# Mutating an antibody Fv against Lreu_0682

A histidine at the end of a helix marks this site on UPF0213 protein Lreu_0682 from Limosilactobacillus reuteri. An antibody Fv reaches across it to a strand and further helices. Nothing here draws on binding measurements: structures and outcomes alike are computed.

Target sequence: MASEKYYIYVLYCADNSFYCGFTNNVKRRFHTHQTYQGAKYTRVKKRHPLKLIYSEEFESKHDALSAEYYFKHQTRRQKEKFLLDHGVDLLKLRRN

Starting Fv: VH: EVTLKESGPALVKPTQTLTLTCTFSGFSLSTNGAGIGWIRQPPGKALEWLANIQYNDRKYYNPSLKNRLTISKDTSKNQVVLTMTNMDPVDTATYYCARAGVKRFDVWGQGTMVTVSS VL: DIQMTQSPSSLSASVGDRVTITCLASEDVLNQLAWYQQKPGKAPKLLIYAADILRSGVPSRFSGSGSGTDYTLTISSLQPEDFATYYCQQYLSYPLTFGGGTKVEIK

Numbering runs sequentially along each chain, and binder residues are labelled heavy or light. Initially, the heavy chain meets target H86 and residues 54–58, while the light chain covers target K27, L52 and K92. Each mutant is built from and compared with the baseline, the best design so far.

## Heavy G33Y, heavy G101S and light Q32W

Heavy G33 in CDR-H1 hydrogen-bonds through its backbone to target H86, which heavy G101 in CDR-H3 grazes. Light Q32 in CDR-L1 rests on target L52 and hydrogen-bonds to its backbone. If these three mutations are introduced, binding is predicted to weaken, so the baseline stays. Both aromatics find new packing, but the pose shifts and light L30 leaves target V26 and K27. The added bulk may displace existing contacts.

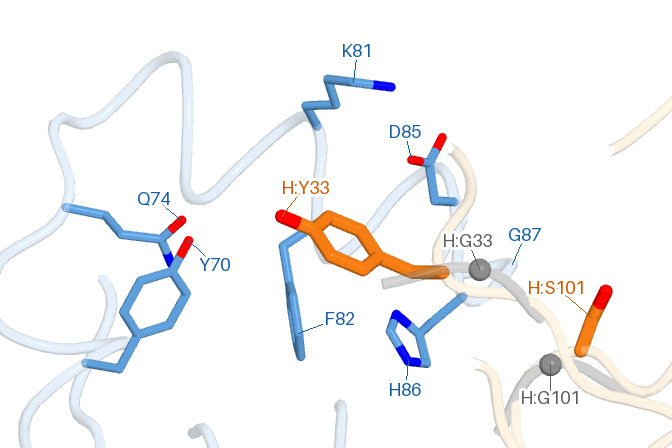
Heavy G33Y and G101S near target F82, D85 and H86, with old side chains gray, new ones orange and target residues blue. The close-ups each come from a single predicted structure, whose polar contacts are dashed; the text counts only contacts that most of the models share.

## Heavy G33K, heavy A34L and light N31E

Heavy G33 bonds to target H86, while heavy A34 and light N31 have no steady partners. Together, these mutations are predicted to make the Fv bind slightly better, and it becomes the baseline. Heavy K33 keeps the backbone bond, heavy L34 brushes target D85, and light E31 forms a salt bridge with target K51. That charge pair may help, though no mutation is isolated.

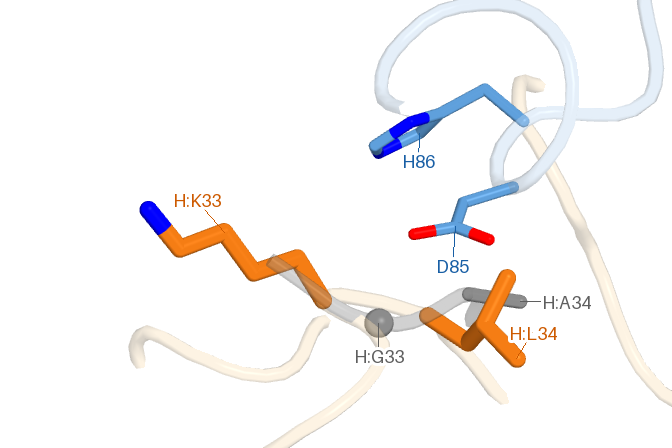
Heavy G33K and A34L beside target D85 and H86.

## Heavy Y60F and heavy G101A

Heavy Y60 in CDR-H2 now only skims target E57, as heavy G101 does target H86. This mutant is expected to bind about equally, and is not kept. Contacts at both positions stay faint, while heavy K33 trades its bond to target H86 for packing. Small effects may cancel.

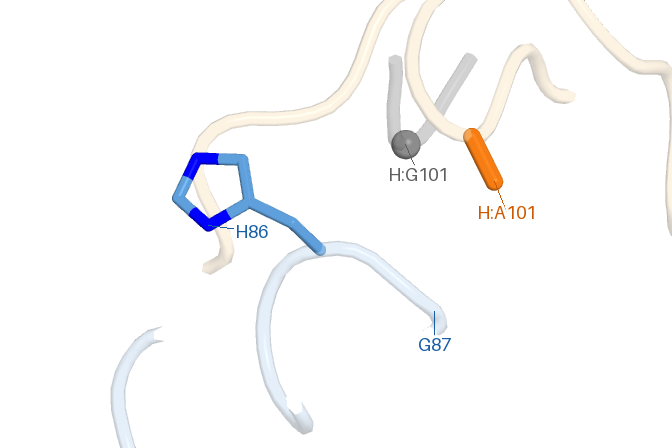
Heavy G101A beside target H86 and G87.

## Light S93E

Light S93 in CDR-L3 has no steady target contact. Built from the baseline, the S93E mutant is predicted to be neither stronger nor weaker, and is set aside. Glutamate also finds no partner, which likely explains the indifference.

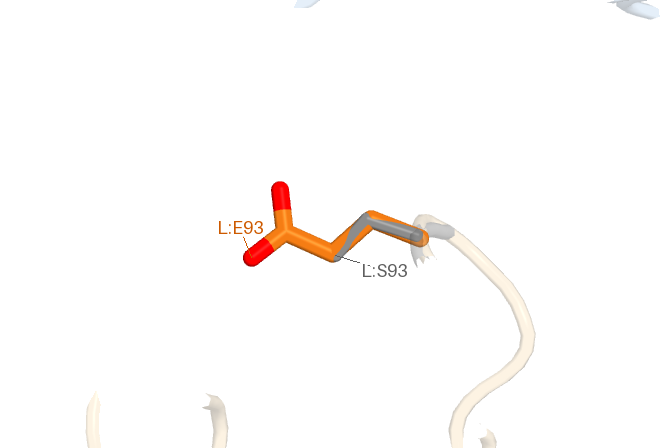
Light S93E, with no target residue close enough to draw.

## Light L30A

Light L30 nestles against target V26, K27, F30 and L52. L30A is worth a look because it hardly moves predicted binding; the baseline stays. Alanine reaches only target K27, but heavy R58 and K103 gain salt bridges to target E59 and E57, respectively, perhaps offsetting the lost packing.

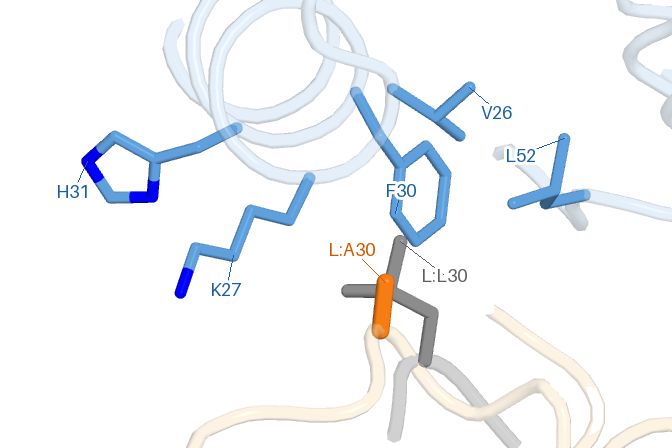
Light L30A among target V26, K27, F30 and L52.

## Heavy N56R, light A50D and light I53Q

Heavy N56 grazes target E56. In CDR-L2, the light A50 backbone bonds to target K51, and light I53 lies against target K51, K92 and L93. If all three are mutated, binding is expected to weaken greatly, so none is kept. No reliable pose emerges. Placing polar groups against the nonpolar parts of this patch may be costly, but the cause is unresolved.

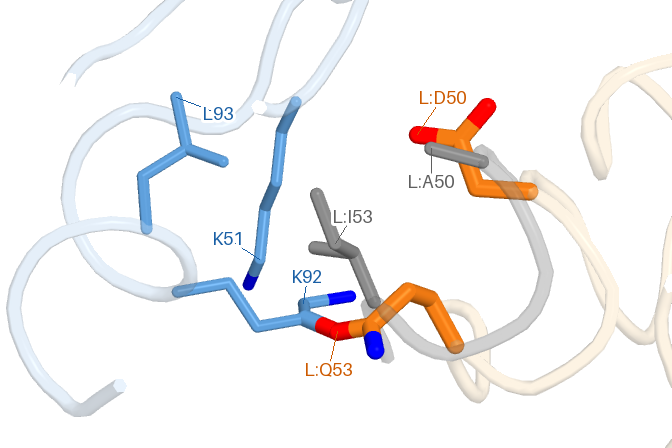
Light I53Q and A50D near target K51, K92 and L93.

## Heavy K33P and heavy R104G

The heavy K33 backbone bonds to target H86, and heavy R104 in CDR-H3 bonds to the target G87 backbone. These mutations make predicted binding far worse and are dropped. The Fv cannot be placed with confidence. Proline lacks a backbone NH and glycine a side chain, so either could remove a hydrogen bond.

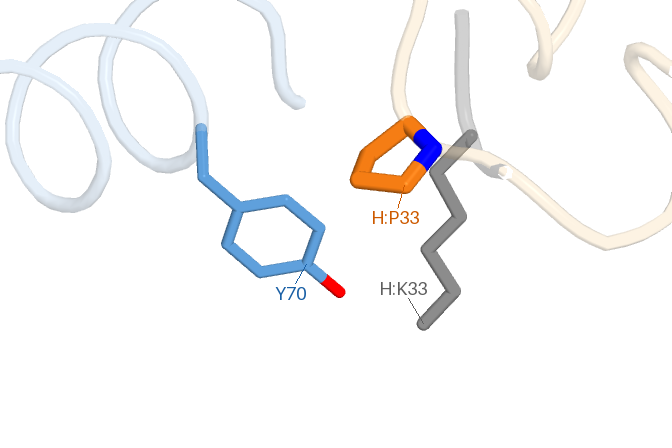
Heavy K33P near target Y70, with the old binder superimposed on the new pose.

## Heavy Y60A

Heavy Y60 makes only glancing contact with target E57. The Y60A mutant is predicted to bind about equally, leaving the baseline unchanged. Alanine has no steady contact, suggesting that the ring contributes little here.

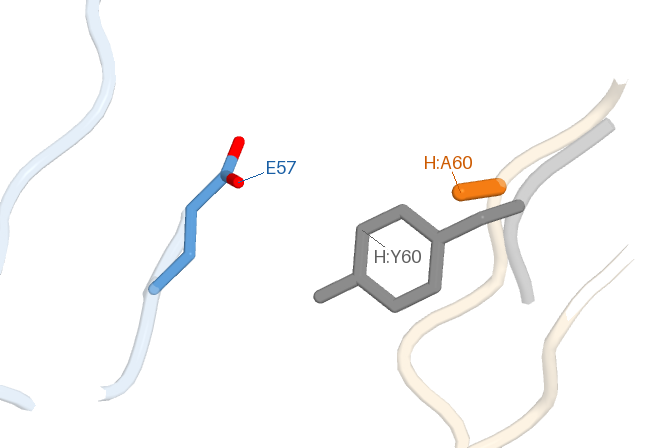
Heavy Y60A beside target E57.

## Heavy G101Q, heavy R104L and light L54E

Heavy G101 skims target H86, heavy R104 bonds to the target G87 backbone, and light L54 brushes target K92. Against the baseline, this mutant is predicted to be much the weaker binder, and is discarded. Its pose is uncertain. Glutamine may crowd the helix end, and leucine cannot reproduce arginine's side-chain hydrogen bond, but neither effect is isolated.

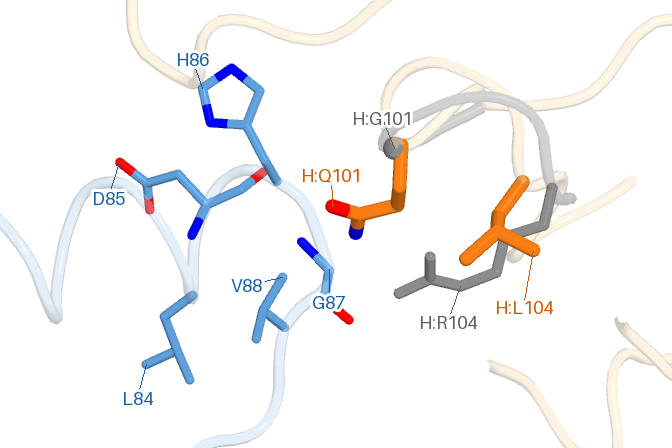
Heavy G101Q and R104L near target D85, H86 and G87.

## Heavy G101S and light Q32A

Heavy G101 lies at the edge of target H86, while light Q32 packs and hydrogen-bonds at target L52. This pair deserves a look because it severely impairs predicted binding; the baseline stands. There is no dependable pose to inspect. Alanine cannot supply glutamine's hydrogen bond, a plausible cause, although serine may contribute.

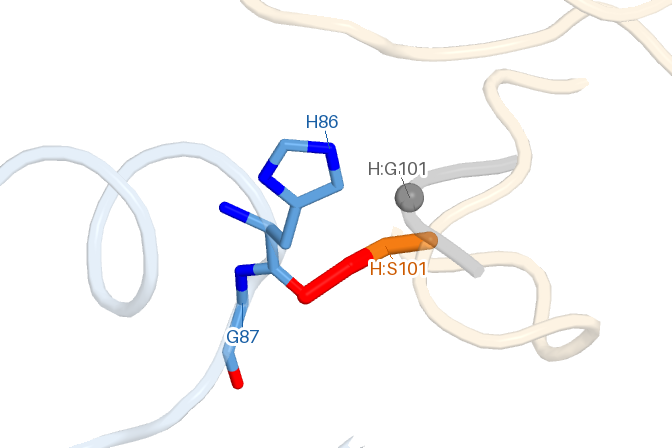
Heavy G101S beside target H86 and G87.

## Light A50Y

Light A50 bonds through its backbone to target K51. If A50Y is introduced, binding is predicted to weaken, so alanine stays. Tyrosine lies against target K51, L52 and L93 and bonds to the L52 backbone, but heavy Y55 and R58 lose hydrogen bonds to target E56 and E57. The local gain may come at the heavy chain's expense.

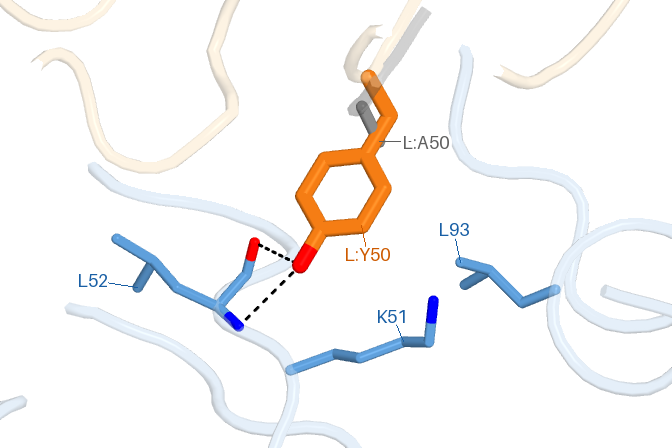
Light A50Y among target K51, L52 and L93.

## Heavy G101A and light A50W

Heavy G101 grazes target H86, and light A50 bonds to target K51. These mutations leave computed binding about the same and are not kept. Tryptophan covers target K51, I53, V88 and L93, while the pose shifts and the same two heavy-chain bonds disappear. Gains and losses may balance.

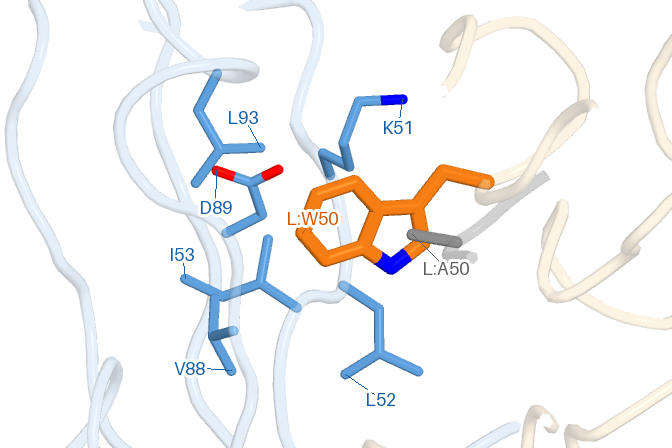
Light A50W among target K51, I53, V88 and L93.

## Heavy G101A

Heavy G101, in marginal contact with target H86, now changes alone. The G101A mutant is predicted to bind better, and becomes the baseline. Alanine only brushes target H86 and G87, so contacts do not explain the gain. Its methyl group may steady CDR-H3, a benefit that its earlier partners may have masked.

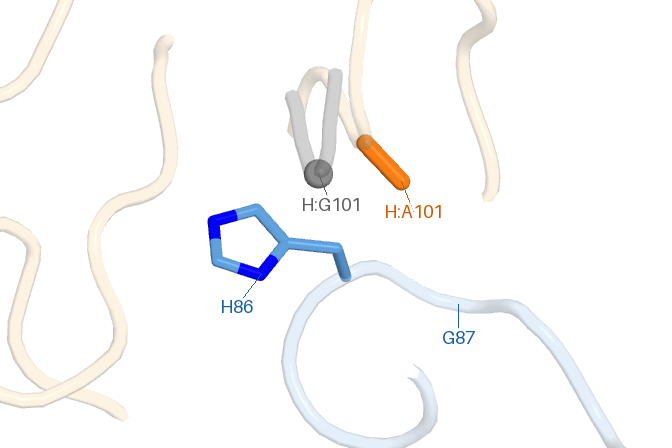
Heavy G101A next to target H86 and G87.

## Heavy L34H and light D28S

Heavy L34 skims target D85 and H86. Light D28 hydrogen-bonds to target H31 and, through its backbone, to target K27. Built from the new baseline, this mutant is predicted to be the weaker binder and is dropped. Histidine only grazes target D85, and serine keeps the backbone bond but loses target H31. That loss may matter, as may heavy-chain bonds lost at target H86 and E56.

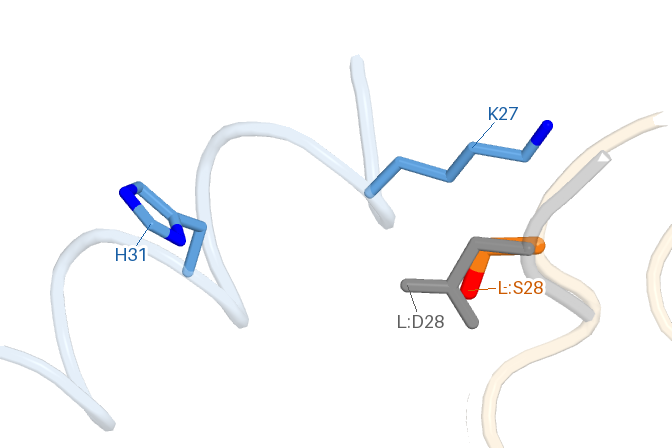
Light D28S beside target K27 and H31.

## Heavy Y60F and heavy K103R

In this baseline, heavy Y60 rests on target E57, and heavy K103 in CDR-H3 scarcely reaches target S55. The pair is worth a look because it improves predicted binding, and both mutations are carried forward. Phenylalanine only brushes target E57, whereas arginine hydrogen-bonds to the backbone and side chain of target S55. Its branched guanidinium group plausibly suits this strand, though K103R is never tested alone.

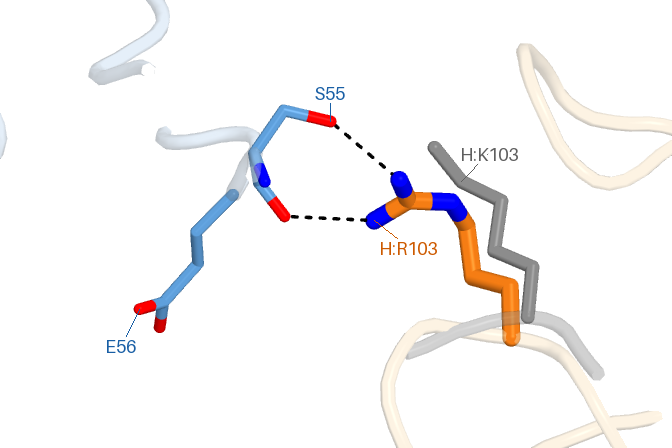
Heavy K103R beside target S55 and E56.

## Light Q32R

Light Q32 lies against target L52 and bonds to its backbone. The Q32R mutant is expected to bind far worse, and glutamine stays. No trustworthy pose remains. Arginine can also donate hydrogen bonds, but its length and charge may fit poorly near target K51.

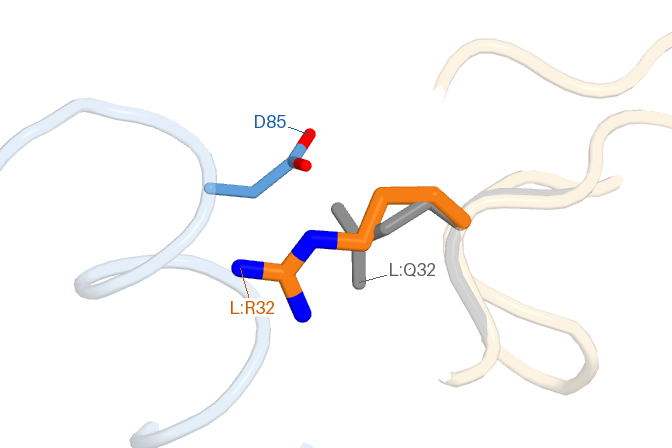
Light Q32R near target D85, with the old binder superimposed on the new pose.

## Heavy A101G, heavy V102A and light S93E

Heavy A101 now sits against target H86, heavy V102 contacts target Y54 and H86, and light S93 has no steady partner. If these mutations are introduced, binding is expected to weaken, so the baseline holds. Glycine merely grazes target H86, heavy A102 retains only target Y54, and glutamate stays unpaired. Reduced packing around the histidine is the likely cause, since S93E alone changes little.

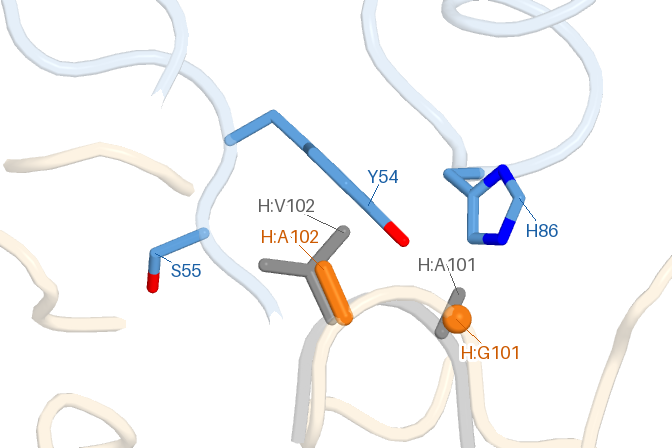
Heavy V102A and A101G near target Y54, S55 and H86.

## The resulting Fv

The best design carries heavy G33K, A34L, Y60F, G101A and K103R with light N31E. It is predicted to bind far better than the starting Fv, with a confidently modelled interface.

Final sequence: VH: EVTLKESGPALVKPTQTLTLTCTFSGFSLSTNKLGIGWIRQPPGKALEWLANIQYNDRKFYNPSLKNRLTISKDTSKNQVVLTMTNMDPVDTATYYCARAAVRRFDVWGQGTMVTVSS VL: DIQMTQSPSSLSASVGDRVTITCLASEDVLEQLAWYQQKPGKAPKLLIYAADILRSGVPSRFSGSGSGTDYTLTISSLQPEDFATYYCQQYLSYPLTFGGGTKVEIK

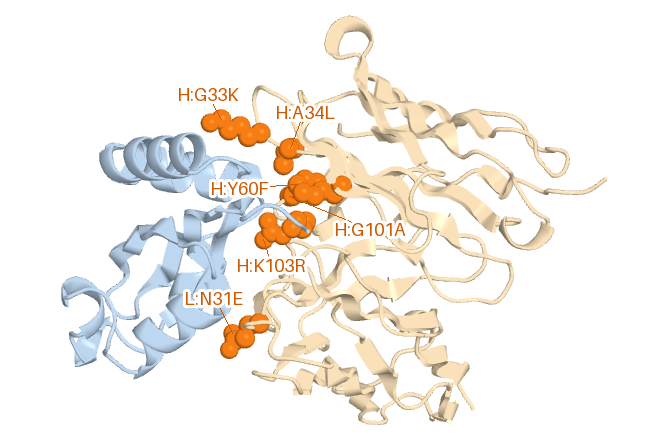
The final complex, with the target pale blue, the binder pale orange and side chains that differ from the start as orange spheres.

## What the target wants

Around target H86, the predictions favor compact nonpolar side chains: alanine at heavy 101, the only gain shown in isolation, and valine at heavy 102. They also favor hydrogen bonds to exposed target backbone, from heavy R103 to target S55, heavy R104 to target H86 and G87, and light Q32 to target L52. In the final model, acidic light E27 pairs with target K27, light E31 and D52 pair with target K51, and light D28 bonds to target H31. Light I53 adds nonpolar packing.

Heavy 60 and light 30 tolerate alanine, and light 93 tolerates glutamate. The predictions disfavor arginine at light 32 and tyrosine at light 50. Less certainly, because the mutations come in groups, they disfavor other replacements of light Q32, loss of heavy R104, and polar side chains at heavy 101 or light 53. Overall, they favor preserving the hydrogen bonds of both chains over adding aromatic bulk.